Mutating a minibinder against S-ribosylhomocysteine lyase

Target, S-ribosylhomocysteine lyase from Prevotellaceae (possibly a single domain): MEKIESFKVNHLDLHRGVYVSRFDDYGGHKVTTIDIRVCRPYEDATMPAPAIHTIEHLGATFLRQMSSLDKNIIYFGPMGCQTGFYLVLSGAFTSHEVLPAIKEMFKYIANFEGALPGGTEQECGNCYFHDLRRARKIAHNFFNEILINPGIRNLNYPK

Starting binder: MTAKELAELINEEENRNLLAKFLGGGPEKFVIAKVQEDEGDLILIIFDGKNILVLVFTEEEAEEYDEETIEDFLKKVAEEYKEELERRLASN

The predicted pose of the binder on its target:
């Protein structure tokens, strides 16, 4: 615990990408927290909440049912700042080791054509809405602009 | 409270004991970890010797609580933990 620190990330320099934000060890149980940063926190518009909800739903489905990480998934969910997602894994992982699964997850979301719970934007009055069209666009852009061919800045926190 | 301040409060012995009580065990069974991001999310990783579960609260959710209402927050954490554990068991 005390050996692993939250990095003080310079948000002005933070890019889009897949980062290891934290390692923890709980009595020999290693845990890796991954920062899936879809938007640059200072420079890009945040993701709309309905699109985030759709990405979370489809991403969790993919990770648990169709990925090589399925037995290691502890948690997948959005950041409150609406610029990315947390992925918490049982085990010690690097960005390079996680990247293939994340890449395929966003490809899956970008090409998804099935039905979602709720099905439409208005199915349940006070329930969370999905926005599949926006979710596909966000996933498509992140996959093609970043995940297909990431540079060092997309896999390692600045400085 | 900020997410960082709430995390520090949760880790005080009396609050860890209280959370363990709500979880249905003793404090020696539960390892509670927190991760603070620069944006203020509170991440609780709860290890009960067998299961590792994660709960995430935003800065806005954390700010709803203080030292006077910490017990209400710990009950919420315990309820969410139990719901998640039940969900995992039902999928087996």
């Amino acid at each position: 615990m005390e050996k692993i620190e939250s990095f003080k990330v310079n948000h002005l320099d933070l890019h889009r990408g897949v980062y290891v934000s934290r390692f923890d060890d709980y009595g020999g149980h290693k845990v890796t927290t991954i920062d899936i940063r879809v938007c640059r926190p200072y420079e890009d518009a945040t993701m709309p909440a309905p699109a985030i909800h759709t990405i979370e739903h489809l991403g969790a489905t993919f990770l648990r049912q169709m990925s090589s990480l399925d037995k290691n998934i502890i948690y997948f969910g959005p950041m409150g700042c609406q610029t990315g997602f947390y992925l918490v894994l049982s085990g010690a992982f690097t960005s390079h080791e996680v990247l293939p699964a994340i890449k395929e997850m966003f490809k899956y979301i970008a090409n998804f054509e099935g039905a979602l719970p709720g099905g439409t934007e208005q199915e349940c009055g006070n329930c969370y809405f999905h926005d599949l069209r926006r979710a596909r666009k966000i996933a498509h852009n992140f996959f093609n602009e970043i995940l297909i061919n990431p540079g060092i800045r997309n896999l390692n926190y600045p400085k | 409270m900020t997410a960082k301040e709430l995390a520090e409060l949760i880790n005080e012995e009396e609050n860890r004991n209280l959370l363990a009580k709500f979880l249905g065990g003793g404090p020696e069974k539960f390892v509670i970890a927190k991760v603070q991001e620069d944006e203020g999310d509170l991440i609780l990783i709860i290890f009960d010797g067998k299961n590792i579960l994660v709960l995430v609260f935003t800065e806005e959710e954390a700010e709803e609580y203080d030292e006077e209402t910490i017990e209400d927050f710990l009950k919420k954490v315990a309820e969410e933990y139990k719901e998640e554990l039940e969900r995992r068991l039902a999928s087996n």

All structures and changes in binding here are computed, not measured.

1. On the matter of K34A/F47L/L53M/V56T, predicted binding suffers badly. No reliable pose emerges. In the starting binder, Phe47 rests against target His29 and Val56 against Tyr75 and Tyr86, while Lys34 and Leu53 only graze the target. A smaller side chain at 47 or a polar one at 56 may weaken that packing. The starting design remains the template.

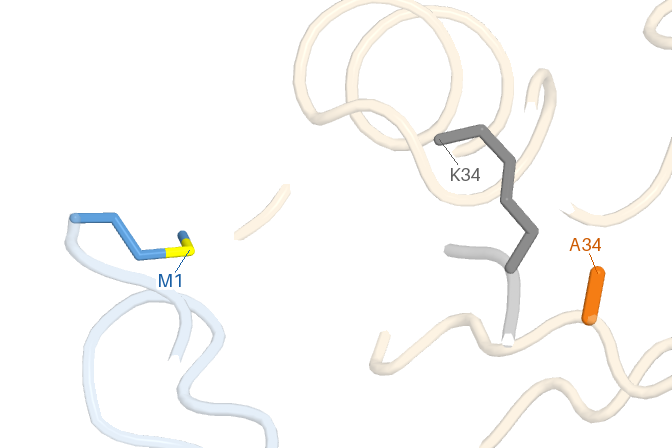
K34A near target Met1, with the old side chain gray, the new one orange and target residues blue. In every panel, a dashed line is a polar contact in that particular model; the discussion ignores those that don't recur across predictions.

2. Flag on V31E/E39A/I43F: predicted affinity gain. Binder Glu31 reaches target Tyr26, where valine had no steady partner. Ala39 trades a hydrogen bond to target His11 for contact with Cys81. Phe43 lies against target Tyr86 as isoleucine did, and its ring may suit that aromatic neighbor better. The contributions cannot be separated, and all three mutations enter the template.

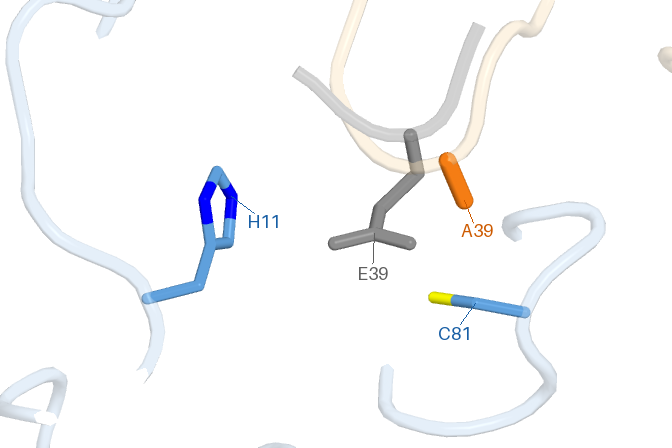
E39A with target His11 and Cys81.

3. The V35T/D38E/D41Y variant — drop; predicted to bind far worse. It has no dependable placement. Template Val35 touches target Arg22, Asp38 hydrogen-bonds to His11, and Asp41 hydrogen-bonds to Tyr86 and the Gly80 backbone. A bulky tyrosine probably cannot reproduce the short aspartate's geometry.

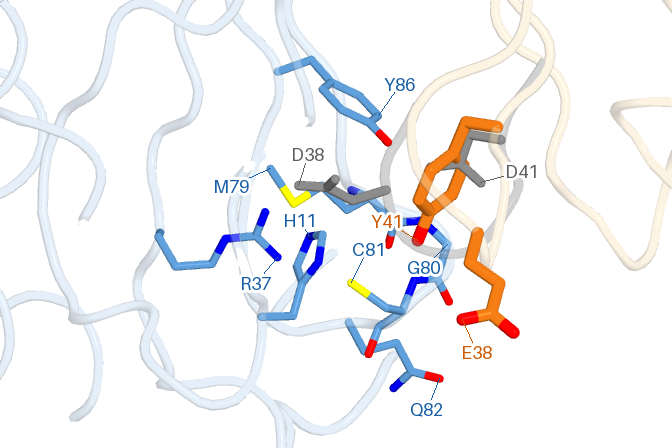
D41Y and D38E laid onto the template's pose, with target His11, Gly80 and Tyr86.

4. Under I45M/I52V/V54I/R88E, predicted affinity goes down. The pose shifts. Binder Val52 keeps target Val31 and meets Tyr26, but lacks isoleucine's contacts with His29 and Ile74, perhaps for want of reach. Met45 and Ile54 keep their predecessors' partners. Glu88 exchanges a hydrogen bond to the target Ile74 backbone for a salt bridge with Arg64. The template stands.

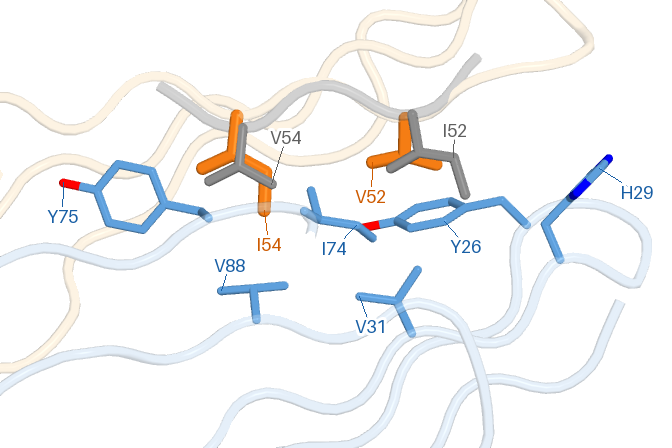
I52V and V54I with target Tyr26, His29, Val31, Ile74, Tyr75 and Val88.

5. Variant E37D/F47R/K50Q/V56D -> large predicted affinity loss. The model cannot settle on a complex. Template Phe47 lies against target Tyr26 and His29, Val56 against Tyr75, and Glu37 against Tyr86. Putting charges in place of the two hydrophobic residues is a likely cause, since burying a charge costs it its water.

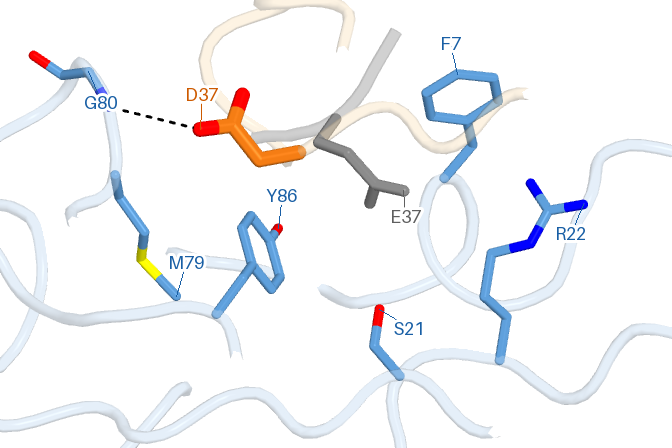
E37D with target Ser21, Arg22 and Tyr86.

6. On the matter of E37I/D41Q/F47W/R88T, computed binding suffers heavily. The binder shifts, and Ile37 and Thr88 find no lasting partners. Gln41 hydrogen-bonds to the backbone of target Pro78 and Gly80 but gives up Tyr86. Trp47 keeps target Tyr26 and His29, yet binder Ile52 loses His29 and Val54 loses Ile74. Longer or bulkier side chains at 41 and 47 may unseat the sheet.

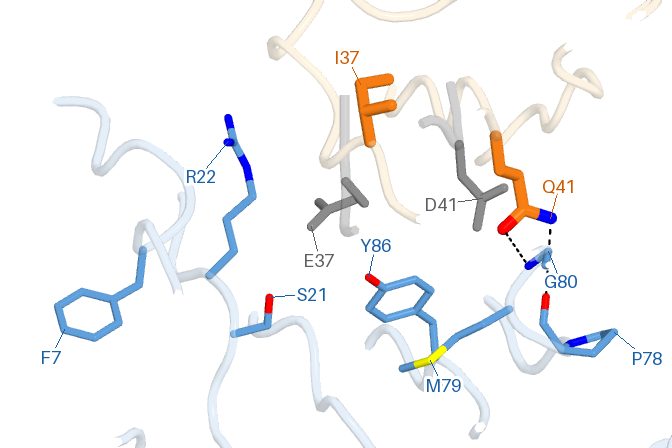
D41Q and E37I with target Pro78, Gly80 and Tyr86.

7. Flag on I52P/V54T: large predicted affinity loss. No convincing pose remains. These positions on the binder's third strand normally cover target His29, Val31, Ile74, Tyr75 and Val88. Proline lacks the backbone NH used in strand pairing, and threonine brings a hydroxyl to a largely hydrophobic patch, so either could be responsible.

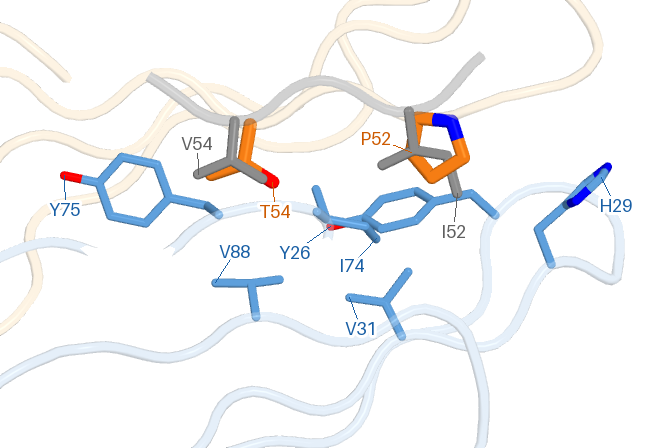
I52P and V54T laid onto the template's pose, with target His29, Val31, Ile74, Tyr75 and Val88.

8. The E31K/L53I/E60M/E61Q variant — no clear gain or loss predicted. Binder positions 53, 60 and 61 have no persistent target contact before or after. Lys31 gives up glutamate's contact with target Tyr26, which suggests that contact matters little. The template is unchanged.

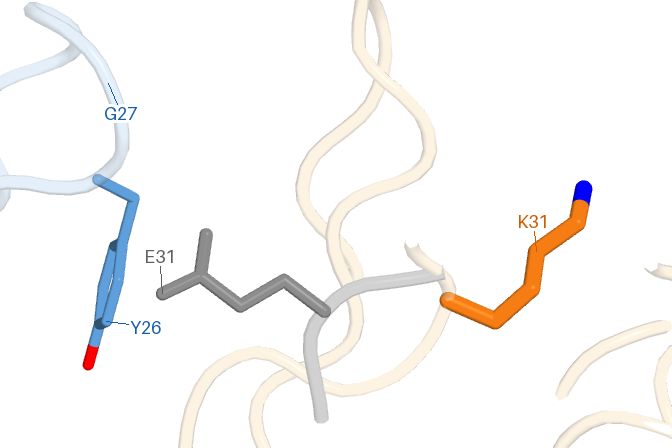
E31K with target Tyr26 and Gly27.

9. Under A33I/D41L/F47L, predicted affinity goes down sharply. The binder finds no credible position. Leucine cannot make binder Asp41's side-chain hydrogen bonds to target Gly80 and Tyr86. The other mutations both border target Tyr26, where Ile33 may crowd alanine's space and Leu47 removes an aromatic ring.

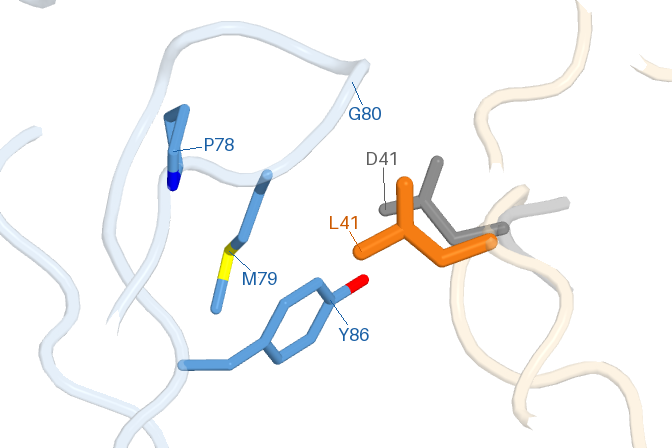
D41L laid onto the template's pose, with target Pro78, Met79, Gly80 and Tyr86.

10. Variant V35F/E37M -> predicted affinity gain. Binder Phe35 keeps valine's contact with target Arg22 and extends to Glu5. Met37 lies against target Tyr86 without glutamate's charge. Elsewhere, binder Gln36 pairs backbone to backbone with target Glu5, Ala7 meets Ile4, and Asp38 packs against Val9. The nonpolar pair may help seat the target's N-terminal segment along the binder's first strand. This becomes the template.

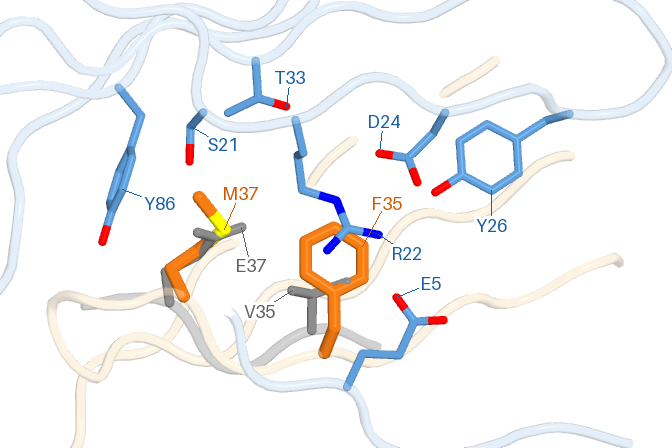
E37M and V35F with target Glu5, Arg22 and Tyr86.

11. On the matter of F35V/M37E/D38P/V54A, predicted binding suffers severely. Reverting binder positions 35 and 37 loses Phe35's contact with target Glu5, though Glu37 hydrogen-bonds to Ser21. Pro38 keeps aspartate's packing against target Phe7, Val9 and His11 without its hydrogen bonds. Ala54 retains target Tyr75 but falls short of Ile74 and Val88, plausibly leaving a gap.

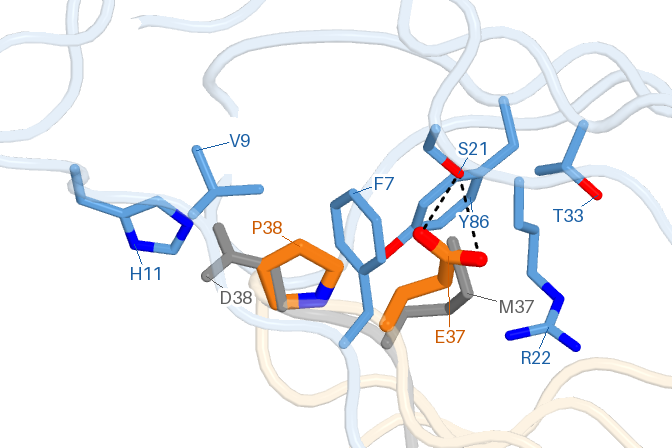
D38P and M37E with target Phe7, Val9, His11, Ser21 and Tyr86.

12. Flag on E8Y/F35Y/D41H: steep predicted affinity loss. Binder Tyr8 reaches target Met1, but Tyr35 only brushes Arg22 and nearby residues, and Gln36 loses its backbone pairing with Glu5. His41 holds the target Gly80 backbone and touches Met79 while losing Tyr86. The added hydroxyl at 35 and the ring at 41 are both suspects.

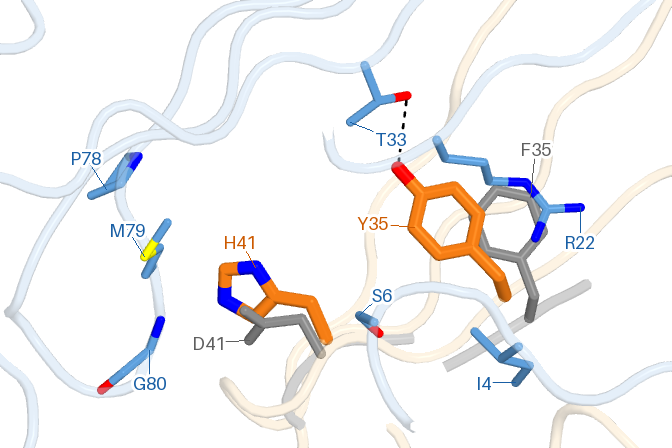
F35Y and D41H with target Ile4, Ser6, Arg22, Met79 and Gly80.

13. The A33G/K34D/F43L/R87Y variant — drop; modelled to bind much worse. Binder Gly33 scarcely reaches target Tyr26, and Leu43 keeps Tyr86 but loses Thr33. Asp34 forfeits lysine's salt bridge with target Glu2 and may repel it. Binder Gln36 also unpairs from target Glu5. Removing binder Arg87's like charge near target Arg64 does not rescue the variant.

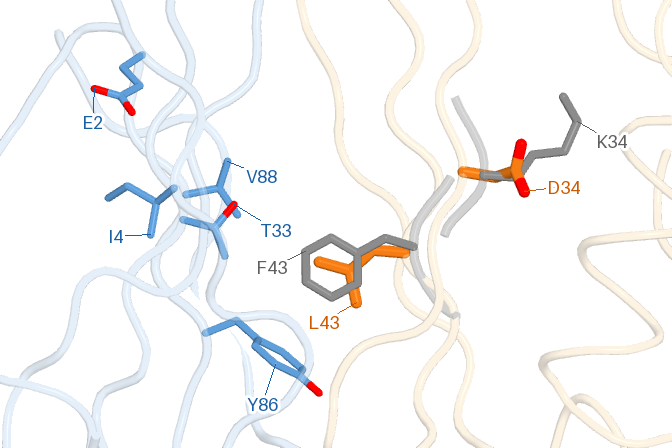
K34D and F43L with target Glu2, Thr33 and Tyr86.

14. Under F35E/D41M, computed affinity goes down a long way. Binder Glu35 gains a salt bridge with target Arg22 and a hydrogen bond to Ser6, yet the pose moves and Gln36 again leaves Glu5. Met41 touches target Met79 and Tyr86 without aspartate's hydrogen bonds. Swapping polar and nonpolar roles at these positions appears costly.

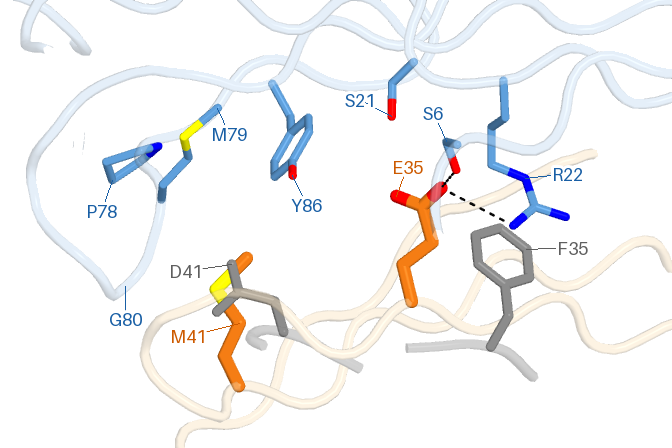
F35E and D41M with target Ser6, Arg22, Met79, Gly80 and Tyr86.

15. Variant D38P/I45V/E59A/R88K -> predicted affinity gain. Binder Pro38 rests against target Phe7 and Val9 and hydrogen-bonds to His11 through its backbone. Val45 keeps target Tyr26, Ala59 has no steady partner, and Lys88 loses arginine's bond to the Ile74 backbone. Proline may stiffen the loop, but the contacts do not establish the cause of the gain. Its presence here suggests that variant 11 suffered from its other mutations. All four enter the template.

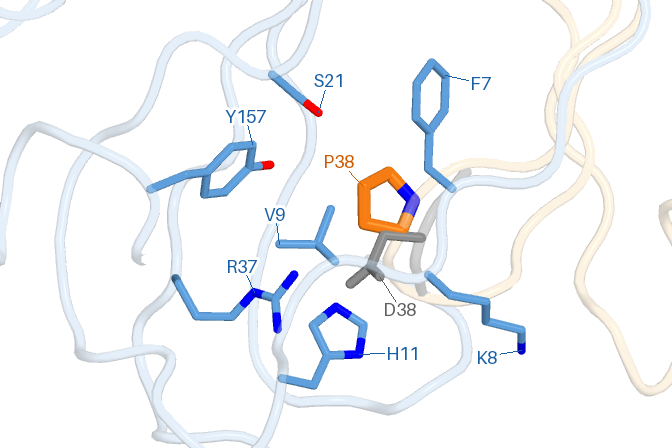
D38P with target Phe7, Val9 and His11.

16. On the matter of N11M/L89E, predicted binding suffers. Binder Met11 loses asparagine's contacts with target Glu2 and Ile4, while position 89 has no stable partner either way. Binder Pro38 also slips from target Val9 and His11. Asn11 may help hold the target's N-terminal segment, and it stays in the template.

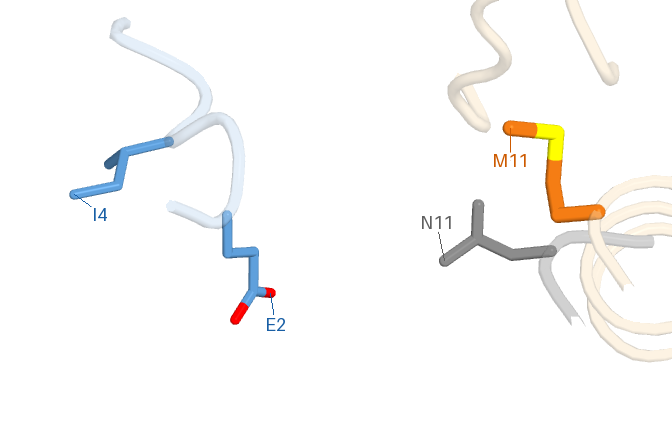
N11M with target Glu2 and Ile4.

17. Flag on R16H/I32K/A39S: major predicted affinity loss. Binder His16 loses arginine's contact with target Glu2, and Lys32 loses isoleucine's faint one. Ser39 hydrogen-bonds to target Tyr86 instead of resting on Met79, and Pro38 leaves Val9 and His11. The new hydroxyl may pull the loop out of place, though no variant isolates it.

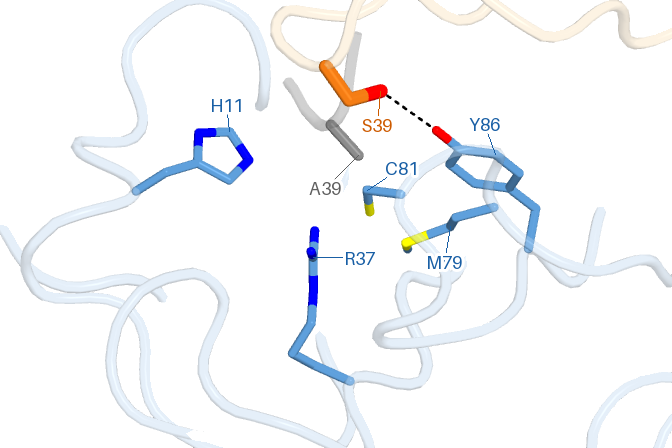
A39S with target His11, Met79 and Tyr86.

The best design is variant 15, predicted to bind far better than the start, with a confidently modelled interface. It carries V31E/V35F/E37M/D38P/E39A/I43F/I45V/E59A/R88K.

Final binder: MTAKELAELINEEENRNLLAKFLGGGPEKFEIAKFQMPAGDLFLVIFDGKNILVLVFTAEEAEEYDEETIEDFLKKVAEEYKEELERKLASN

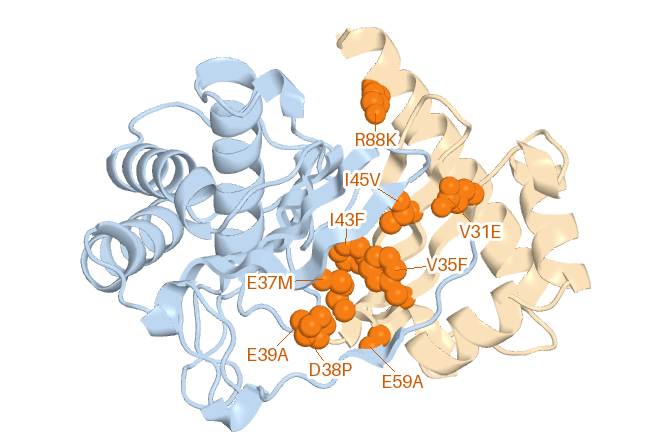
The final complex, target pale blue and binder pale orange, with side chains that differ from the start as orange spheres.

The predictions favor a largely hydrophobic binder sheet, though every inference rests on combined mutations. Binder Ala33, Val45 and Phe47 cover target Tyr26, while Ile52, Val54 and Val56 span His29, Ile74, Tyr75 and Val88. Nonpolar Phe35, Met37 and Phe43 suit target Arg22 and Tyr86. In the binder's loop, Pro38 meets target Phe7 and Val9, and small Ala39 meets Met79.

The favored polar anchor is binder Asp41, bonded to target Gly80 and Tyr86; every variant replacing it is predicted to bind far worse. Binder Lys34 and Gln36 pair with the target's N-terminal backbone, while Asn11, Arg16 and Lys34 engage Glu2.

The predictions argue against replacing Asp41 or Phe47, shortening Ile52 or Val54, adding polarity at 35, 54 or 56, and placing an acid at 34. A new salt bridge or hydrogen bond appears to offer little when the surrounding fit is lost.